# Minibinder design review: an Actinoplanes helix-turn-helix protein

The target is a helix-turn-helix protein from Actinoplanes, possibly a single domain of it.

Target sequence: MITQRPAYDYAALGVAISKARRAAELTVEALGERSGVSRRHLIDIEQGNKKVSAGLLYAIAAGLGIDGGDLFREGYPDSARDS

Starting binder: MKGLSTDEAFKVILKLAKKVKRELEKEGLTEDDEFFFEVEDLIEILENPNEETIKKVKAVIQVLGFIVKYENVSETAREFWKVVDKIFKENLEQ

Predicted complex (target, then binder):
Amino acid sequence: MITQRPAYDYAALGVAISKARRAAELTVEALGERSGVSRRHLIDIEQGNKKVSAGLLYAIAAGLGIDGGDLFREGYPDSARDS
Amino acid sequence: MKGLSTDEAFKVILKLAKKVKRELEKEGLTEDDEFFFEVEDLIEILENPNEETIKKVKAVIQVLGFIVKYENVSETAREFWKVVDKIFKENLEQ
């Protein structure tokens, strides 16, 4: 019997990161300088094309000045987060 | 487990992480599994410590907790998370 858990949605995470970066009025290059993550890697992450480990997410969140846990939660569907 | 120095707590968590990785491998899990992926990150973090290590370990434990909350993980994975969360809170959290 398949009991489906939601697959983690790296596209949703990427959107959340892009939104937070834009709210902080940072270019991708500027976030890269703050986080120590390359511009190309950040582009891939924002597009949902790369997995993001918690350590990497911590660096990005620190560059954004926000909580990495809040970002991570965005990769789960709203129904899972509400249950 | 209370009374550990930072270095002692890191060594205990690292040992537990390596043990759970082997157990998850026996269950057939690979880096495609989110919990397994984060256990590998935790091992790398603890094998390359620096002034950010406590904060990085906290971040991984937080993410593991979300995975346990939102996914149907094995009892092995759940028990690992509970144990390391307790060790962190008792010895590393300020």
């Amino acid at each position: 019997m398949i009991t489906q858990r939601p697959a983690y949605d790296y596209a949703a995470l990427g959107v959340a990161i892009s939104k937070a970066r834009r709210a902080a009025e940072l270019t991708v290059e500027a976030l890269g300088e703050r986080s120590g993550v390359s511009r190309r890697h950040l582009i891939d992450i924002e597009q949902g094309n790369k997995k993001v480990s918690a350590g990497l997410l911590y660096a990005i969140a620190a560059g954004l000045g926000i909580d990495g846990g809040d970002l991570f939660r965005e990769g789960y569907p709203d129904s899972a987060r509400d249950s | 487990m209370k009374g550990l120095s930072t270095d002692e707590a890191f060594k205990v968590i690292l040992k537990l992480a390596k043990k759970v990785k082997r157990e998850l491998e026996k269950e057939g899990l690979t880096e495609d599994d989110e919990f397994f992926f984060e256990v590998e990150d935790l091992i790398e973090i603890l094998e390359n410590p620096n002034e950010e290590t406590i904060k990085k370990v906290k971040a991984v434990i937080q993410v593991l907790g979300f995975i346990v909350k939102y996914e149907n993980v094995s009892e092995t994975a759940r028990e690992f998370w509970k144990v390391v969360d307790k060790i962190f809170k008792e010895n590393l959290e300020q």

All structures are computed, and every binding outcome is a prediction drawn from a modeled interface rather than a measurement.

## 1. Binder positions 37, 41 and 63

Relative to the starting design, Phe37Met, Asp41Ser and Val63Ser greatly weaken the predicted association. In the start, Phe37 lies along target residues Lys51 to Ser53, Asp41 hydrogen-bonds to target Ser53 and Gly55, and Val63 rests against target Ala54 and Phe72. The candidate has no reliable pose, so lost hydrophobic packing is only a possible cause. The start remains the running best.

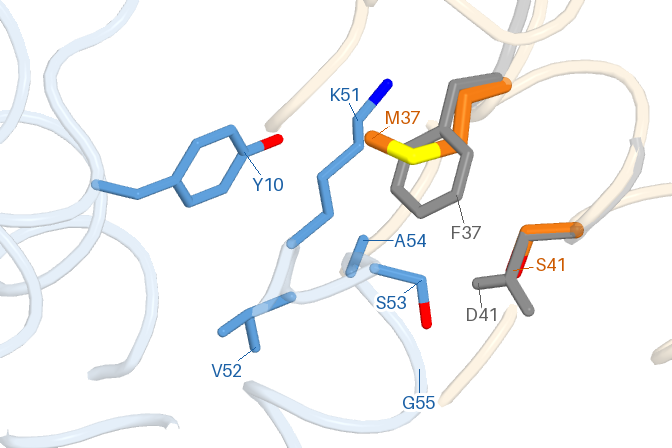
Phe37Met and Asp41Ser, overlaid on the earlier pose near target Lys51 to Gly55, with old side chains gray, new ones orange and target residues blue. Dashes in these pictures mark polar contacts in a single prediction; the text goes by what most predictions agree on, which may be fewer bonds.

## 2. Binder positions 45, 59 and 67

The binder is altered by Ile45Asp, Ala59Leu and Ile67Val, and its modeled grip tightens. Ala59 reached only target Tyr58, whereas leucine also meets Ala54, Leu57 and Gly68. Val67 keeps its hold on target Phe72, and position 45 still only grazes target Gly55. Fuller nonpolar packing at 59 is a plausible but unisolated cause. All three substitutions enter the running best.

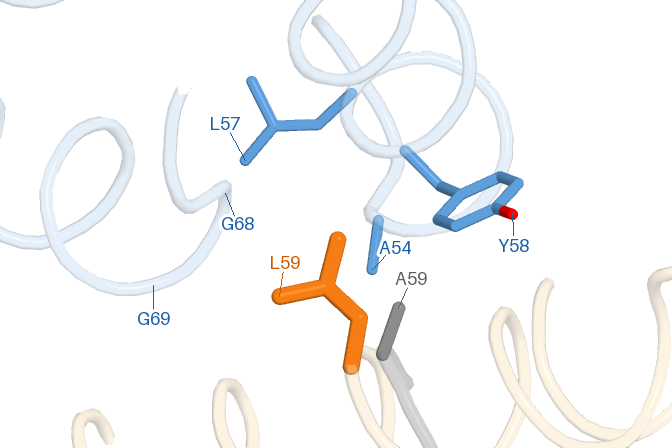
Ala59Leu beside target Ala54, Leu57, Tyr58 and Gly68.

## 3. Binder positions 52, 56 and 67

According to the structural model, Glu52Asn, Lys56Ala and Val67Ala sharply decrease binding. Asn52 and Ala56 both still touch target Tyr58, but the hydrogen bond from 52 disappears. Ala67 falls short of target Phe72. Shortening these side chains probably leaves both aromatic rings less well covered.

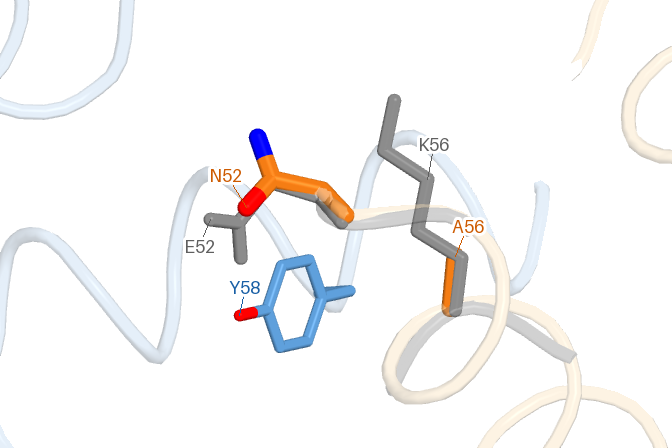
Glu52Asn and Lys56Ala beside target Tyr58.

## 4. Binder positions 34, 66, 70 and 71

In comparison to the running best, the candidate carrying Glu34Tyr, Phe66Trp, Tyr70Gln and Glu71Tyr shows a large loss of predicted affinity. Tyr34 gives up target Tyr10, hydrogen bond included, Trp66 leaves target Gly69, and Gln70 has no lasting contact. Tyr71 touches target Pro6 and Tyr76 but loses the hydrogen bond to the latter. The bulky new rings seem poor replacements for these interactions.

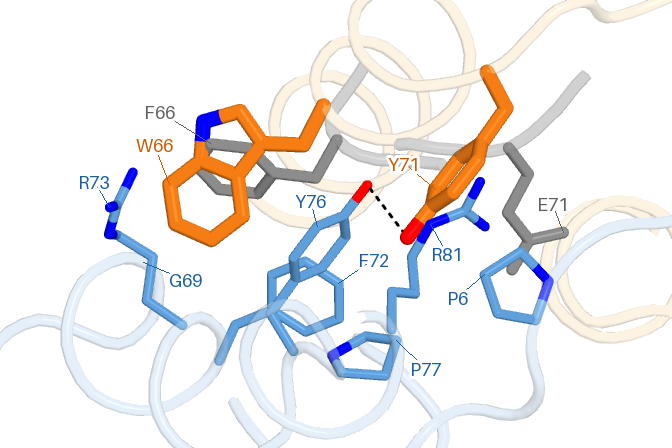
Phe66Trp and Glu71Tyr among target Pro6, Gly69, Phe72, Arg73 and Tyr76.

## 5. Binder positions 59, 71 and 72

Relative to the running best, Leu59Met, Glu71Asp and Asn72Lys weaken the predicted association. Met59 and Asp71 keep their predecessors' partners, so their contacts explain little. Lys72 loses the contact asparagine made with target Arg5, perhaps because both side chains are now positive.

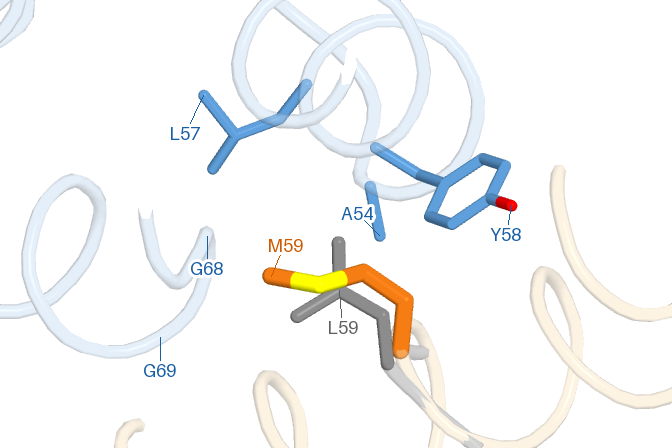
Leu59Met beside target Ala54, Leu57, Tyr58 and Gly68.

## 6. Binder positions 52, 55, 70 and 72

The binder is altered by Glu52His, Lys55Gly, Tyr70His and Asn72Asp, and its modeled grip stays about as it was. His52 and Gly55 now only brush target Tyr58, and Asp72 leaves target Arg5. His70 keeps target Tyr76 but loses Arg73 and Arg81. The lost contacts may be peripheral, or offset by binder Phe66 newly reaching Tyr76. The running best is unchanged.

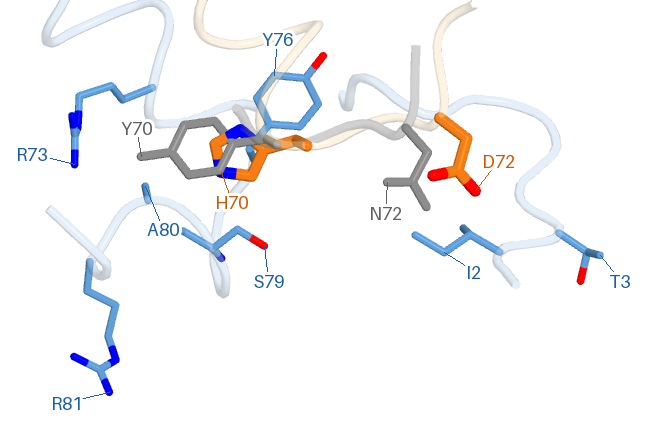
Tyr70His and Asn72Asp, with target Arg73, Tyr76 and Arg81.

## 7. Binder positions 41, 55, 66 and 72

According to the structural model, Asp41Gly, Lys55Gly, Phe66Ile and Asn72Asp increase binding. Ile66 keeps target Gly69, Phe72 and Arg73 and adds Tyr76, suggesting that a branched aliphatic chain suits this largely nonpolar patch. Gly41 gives up its hydrogen bonds to target Ser53 and Gly55, while positions 55 and 72 retain only faint contact.

Lys55Gly and Asn72Asp also appear in candidate 6, which points toward 41 or 66 as the source of the gain without isolating either. All four substitutions join the running best.

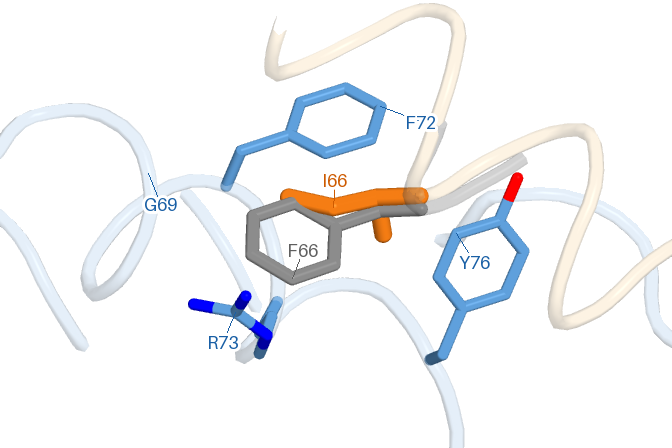
Phe66Ile among target Gly69, Phe72, Arg73 and Tyr76.

## 8. Binder positions 38, 56, 59 and 70

In comparison to the running best, the candidate carrying Glu38Gln, Lys56Ile, Leu59Ala and Tyr70Phe shows little change in predicted affinity. Gln38 adds a hydrogen bond to the target Val52 backbone, and Ile56 covers target Gly55 and Tyr58 as lysine did. Phe70 loses its hydrogen bond to the target Arg81 backbone but gains Arg73. Ala59 retreats to target Tyr58 alone, so leucine's extra packing is either dispensable or compensated here. Nothing is carried forward.

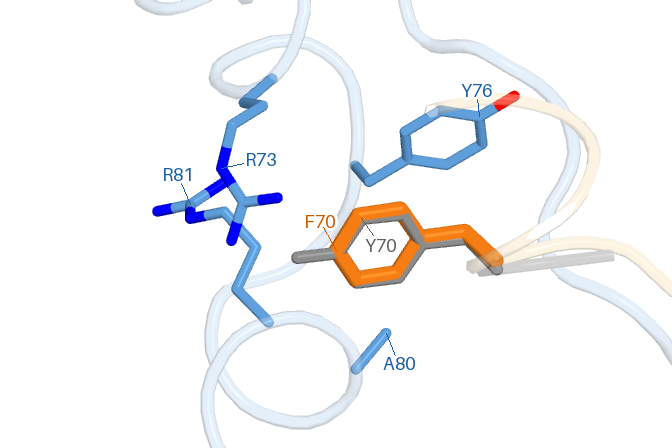
Tyr70Phe beside target Arg73, Tyr76, Ala80 and Arg81.

## 9. Binder positions 59, 66 and 71

Relative to the running best, Leu59Met, Ile66Val and Glu71Val weaken the predicted association. Met59 again matches leucine's contacts. The shorter Val66 loses target Gly69 and Arg73, and Val71, although it reaches target Arg5 and Pro6, cannot hydrogen-bond to Tyr76 with its side chain. Either loss could contribute.

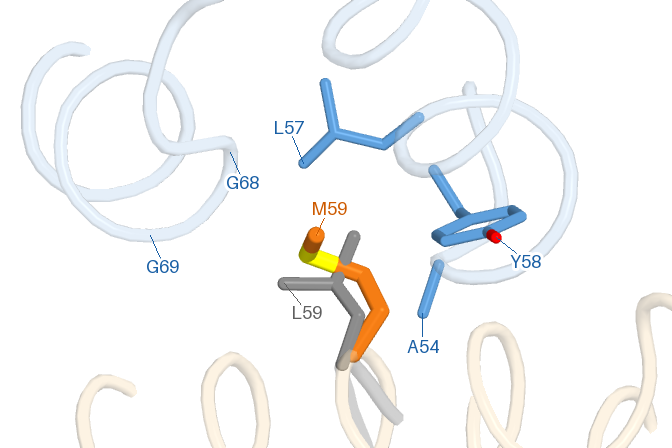
Leu59Met next to target Ala54, Leu57, Tyr58 and Gly68.

## 10. Binder positions 34, 66 and 70

The binder is altered by Glu34Gln, Ile66Gln and Tyr70Phe, and its modeled grip is essentially unchanged. Gln34 packs less widely but preserves the hydrogen bond to target Tyr10, and Phe70 stays on target Tyr76. Gln66 remains against target Phe72 and hydrogen-bonds to the backbone of Gly69 and Arg73, which may make up for leaving Tyr76. The running best stands.

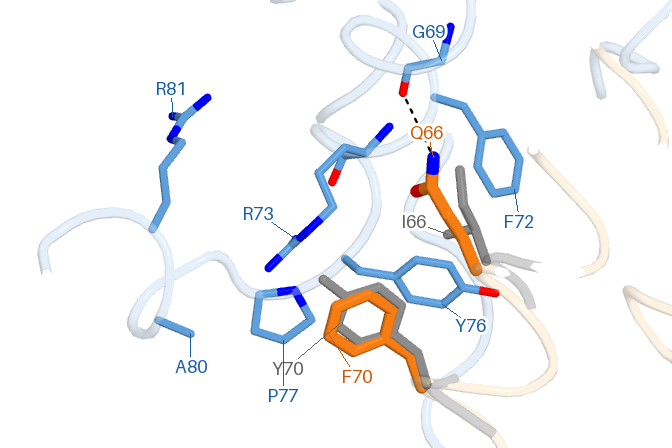
Ile66Gln and Tyr70Phe, with target Gly69, Phe72, Arg73 and Tyr76.

## 11. Binder positions 33, 63 and 66

According to the structural model, Asp33Asn, Val63Lys and Ile66Lys decrease binding. Neutral Asn33 loses the salt bridge to target Arg5. Lys63 hydrogen-bonds to target Tyr10 but brings a charge alongside Ala54 and Phe72, and Lys66 retains only target Tyr76. The pose shifts, suggesting that long cationic chains fit this surface poorly.

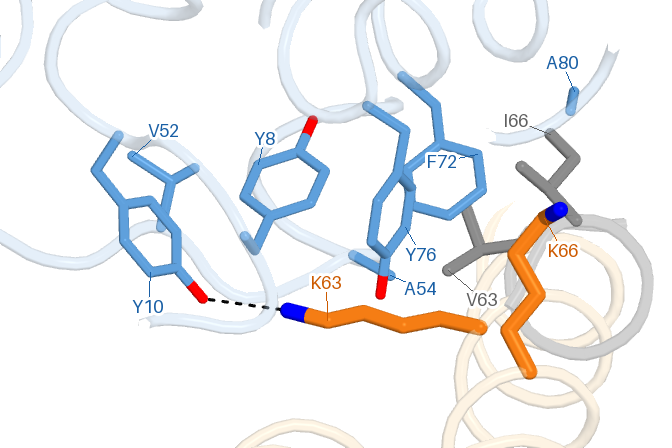
Val63Lys and Ile66Lys, with target Tyr10, Ala54, Phe72 and Tyr76.

## 12. Binder positions 34, 63 and 67

In comparison to the running best, the candidate carrying Glu34Pro, Val63Ala and Val67Asn shows a loss of predicted affinity. Pro34 abandons target Tyr8, Tyr10 and Phe72, and Ala63 no longer reaches target Ala54. Asn67 trades target Phe72 for a hydrogen bond to Arg5, which apparently cannot repay the lost packing.

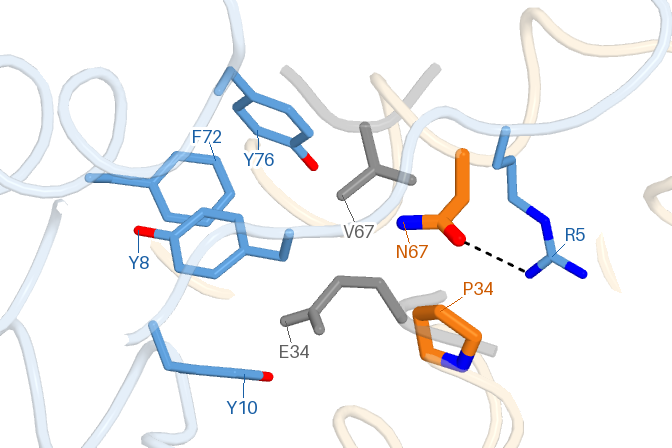
Glu34Pro and Val67Asn near target Arg5, Tyr8, Tyr10 and Phe72.

## 13. Binder positions 56, 62 and 66

Relative to the running best, Lys56Arg, Gln62Ala and Ile66Glu greatly weaken the predicted association. Arg56 adds a hydrogen bond to the target Gly55 backbone, and Ala62 loses only marginal contacts. Glu66 keeps just target Phe72, while binder Glu34 lets go of target Tyr8 and Tyr10. A carboxylate against the aromatic patch is a likely liability.

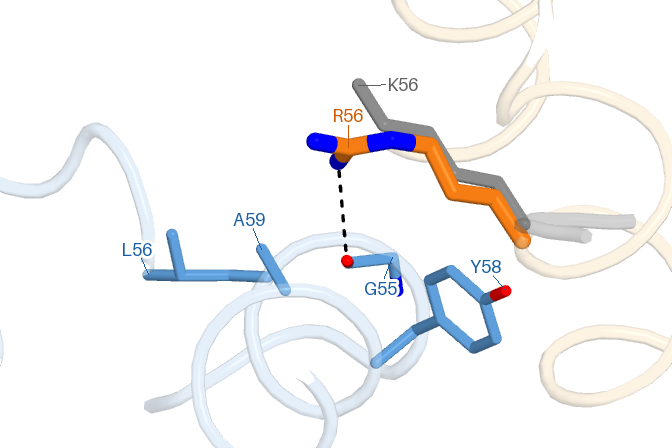
Lys56Arg beside target Gly55 and Tyr58.

## 14. Binder positions 31, 37, 63 and 70

The binder is altered by Glu31Val, Phe37Arg, Val63Leu and Tyr70Phe, and its modeled grip loosens markedly. Val31 loses the backbone hydrogen bond to target Lys51, and Arg37 replaces aromatic packing with a positive charge near that lysine. Leu63 adds target Leu57, but the pose shifts and binder Glu34 loses its packing. Phe70, still on target Tyr76, is tolerated in other candidates, so repulsion at 37 is a likelier cause.

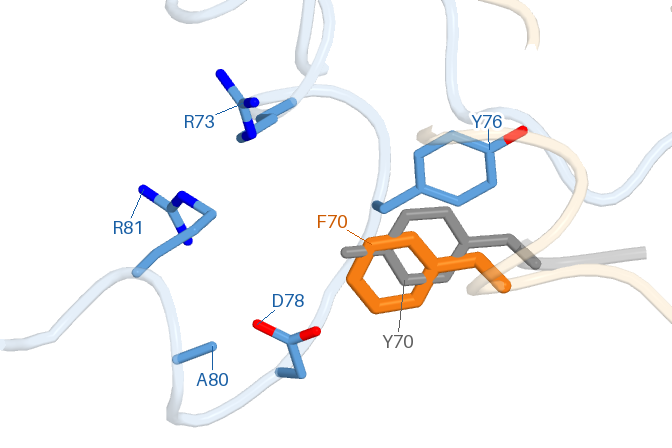
Tyr70Phe near target Tyr76, Asp78 and Arg81.

## 15. Binder positions 52, 60 and 71

According to the structural model, Glu52Ala, Val60Ala and Glu71Pro decrease binding. Position 52 remains marginal, but Ala60 now only grazes target Ala54. Pro71 exchanges target Tyr76 and its hydrogen bond for Thr3, and binder Glu34 loses target Tyr10 and Phe72. The interface appears to loosen at several points together.

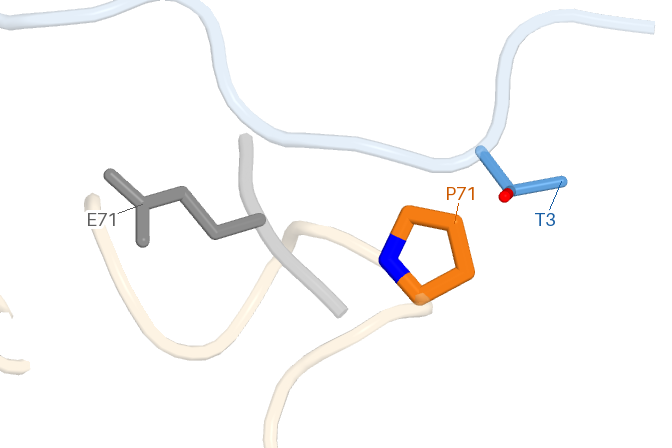
Glu71Pro near target Thr3, with the earlier binder overlaid on the new pose.

## 16. Binder positions 38, 52, 72 and 73

In comparison to the running best, the candidate carrying Glu38Gln, Glu52Met, Asp72Pro and Val73Leu shows no real change in predicted affinity. Gln38 again hydrogen-bonds to the backbone of target Val52 and Ala54, and Met52 settles against target Tyr58 and Ala59. Positions 72 and 73 stay largely out of contact. The added interactions seem to count for little, and none of the substitutions is kept.

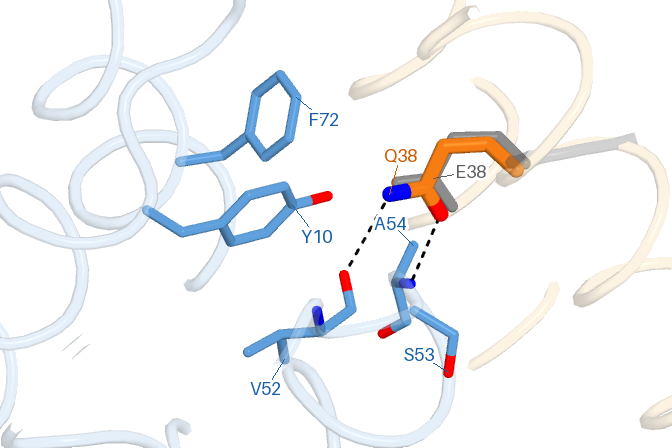
Glu38Gln beside target Val52, Ser53 and Ala54.

## 17. Binder positions 33, 62 and 70

Relative to the running best, Asp33Ser, Gln62Glu and Tyr70Gly weaken the predicted association. Ser33 loses the salt bridge to target Arg5. Glu62 forms one with target Arg73 but sits near the like-charged Asp67. Gly70 makes a backbone hydrogen bond to target Tyr76, which probably cannot replace a ring spanning Tyr76, Ala80 and Arg81.

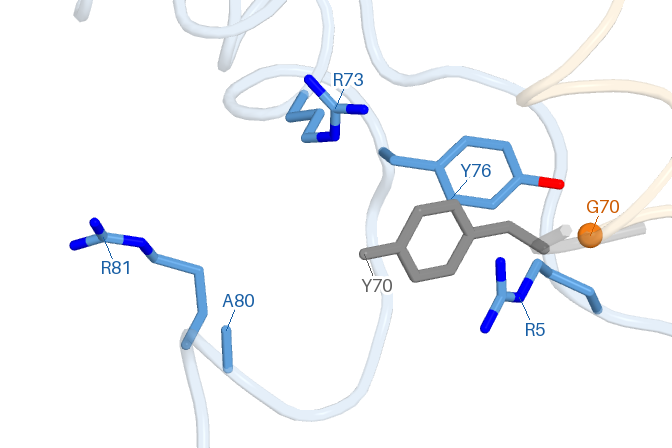
Tyr70Gly near target Tyr76, Ala80 and Arg81.

## What the target favors

Candidate 7 is the best design overall, with a confidently modeled interface and far stronger predicted binding than the start. It carries Asp41Gly, Ile45Asp, Lys55Gly, Ala59Leu, Phe66Ile, Ile67Val and Asn72Asp.

Final binder: MKGLSTDEAFKVILKLAKKVKRELEKEGLTEDDEFFFEVEGLIEDLENPNEETIGKVKLVIQVLGIVVKYEDVSETAREFWKVVDKIFKENLEQ

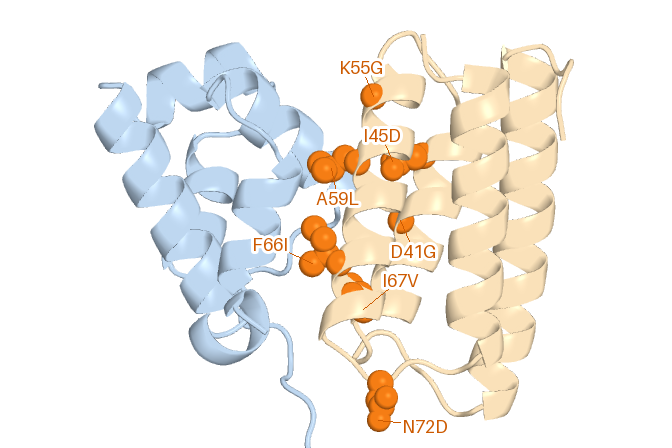
The final complex, with the target pale blue, the binder pale orange and side chains that differ from the start as orange spheres.

Because substitutions always come in groups, each preference is an inference. The predictions favor an aliphatic face on the binder's third helix: Leu59, Val60, Val63, Ile66 and Val67, covering target Ala54, Leu57, Tyr58, Phe72 and Tyr76. Every candidate replacing Val63 fares worse, whereas alanine at 59 and glutamine at 66 are tolerated in the combinations tried. Position 70 prefers a ring against target Tyr76, and Phe37 is best kept along target Lys51 to Ser53.

Around this core, the models favor Asp33 paired with target Arg5, glutamate or glutamine at 34 and 38 to hydrogen-bond with target Tyr10 and the Ala54 backbone respectively, and Glu71 against target Tyr76. Binder positions 41, 52, 55 and 72 look more permissive. The predictions argue against charge at 63 or 66, a cation facing target Lys51, shrinking the valines, and trading nonpolar packing for a stray hydrogen bond.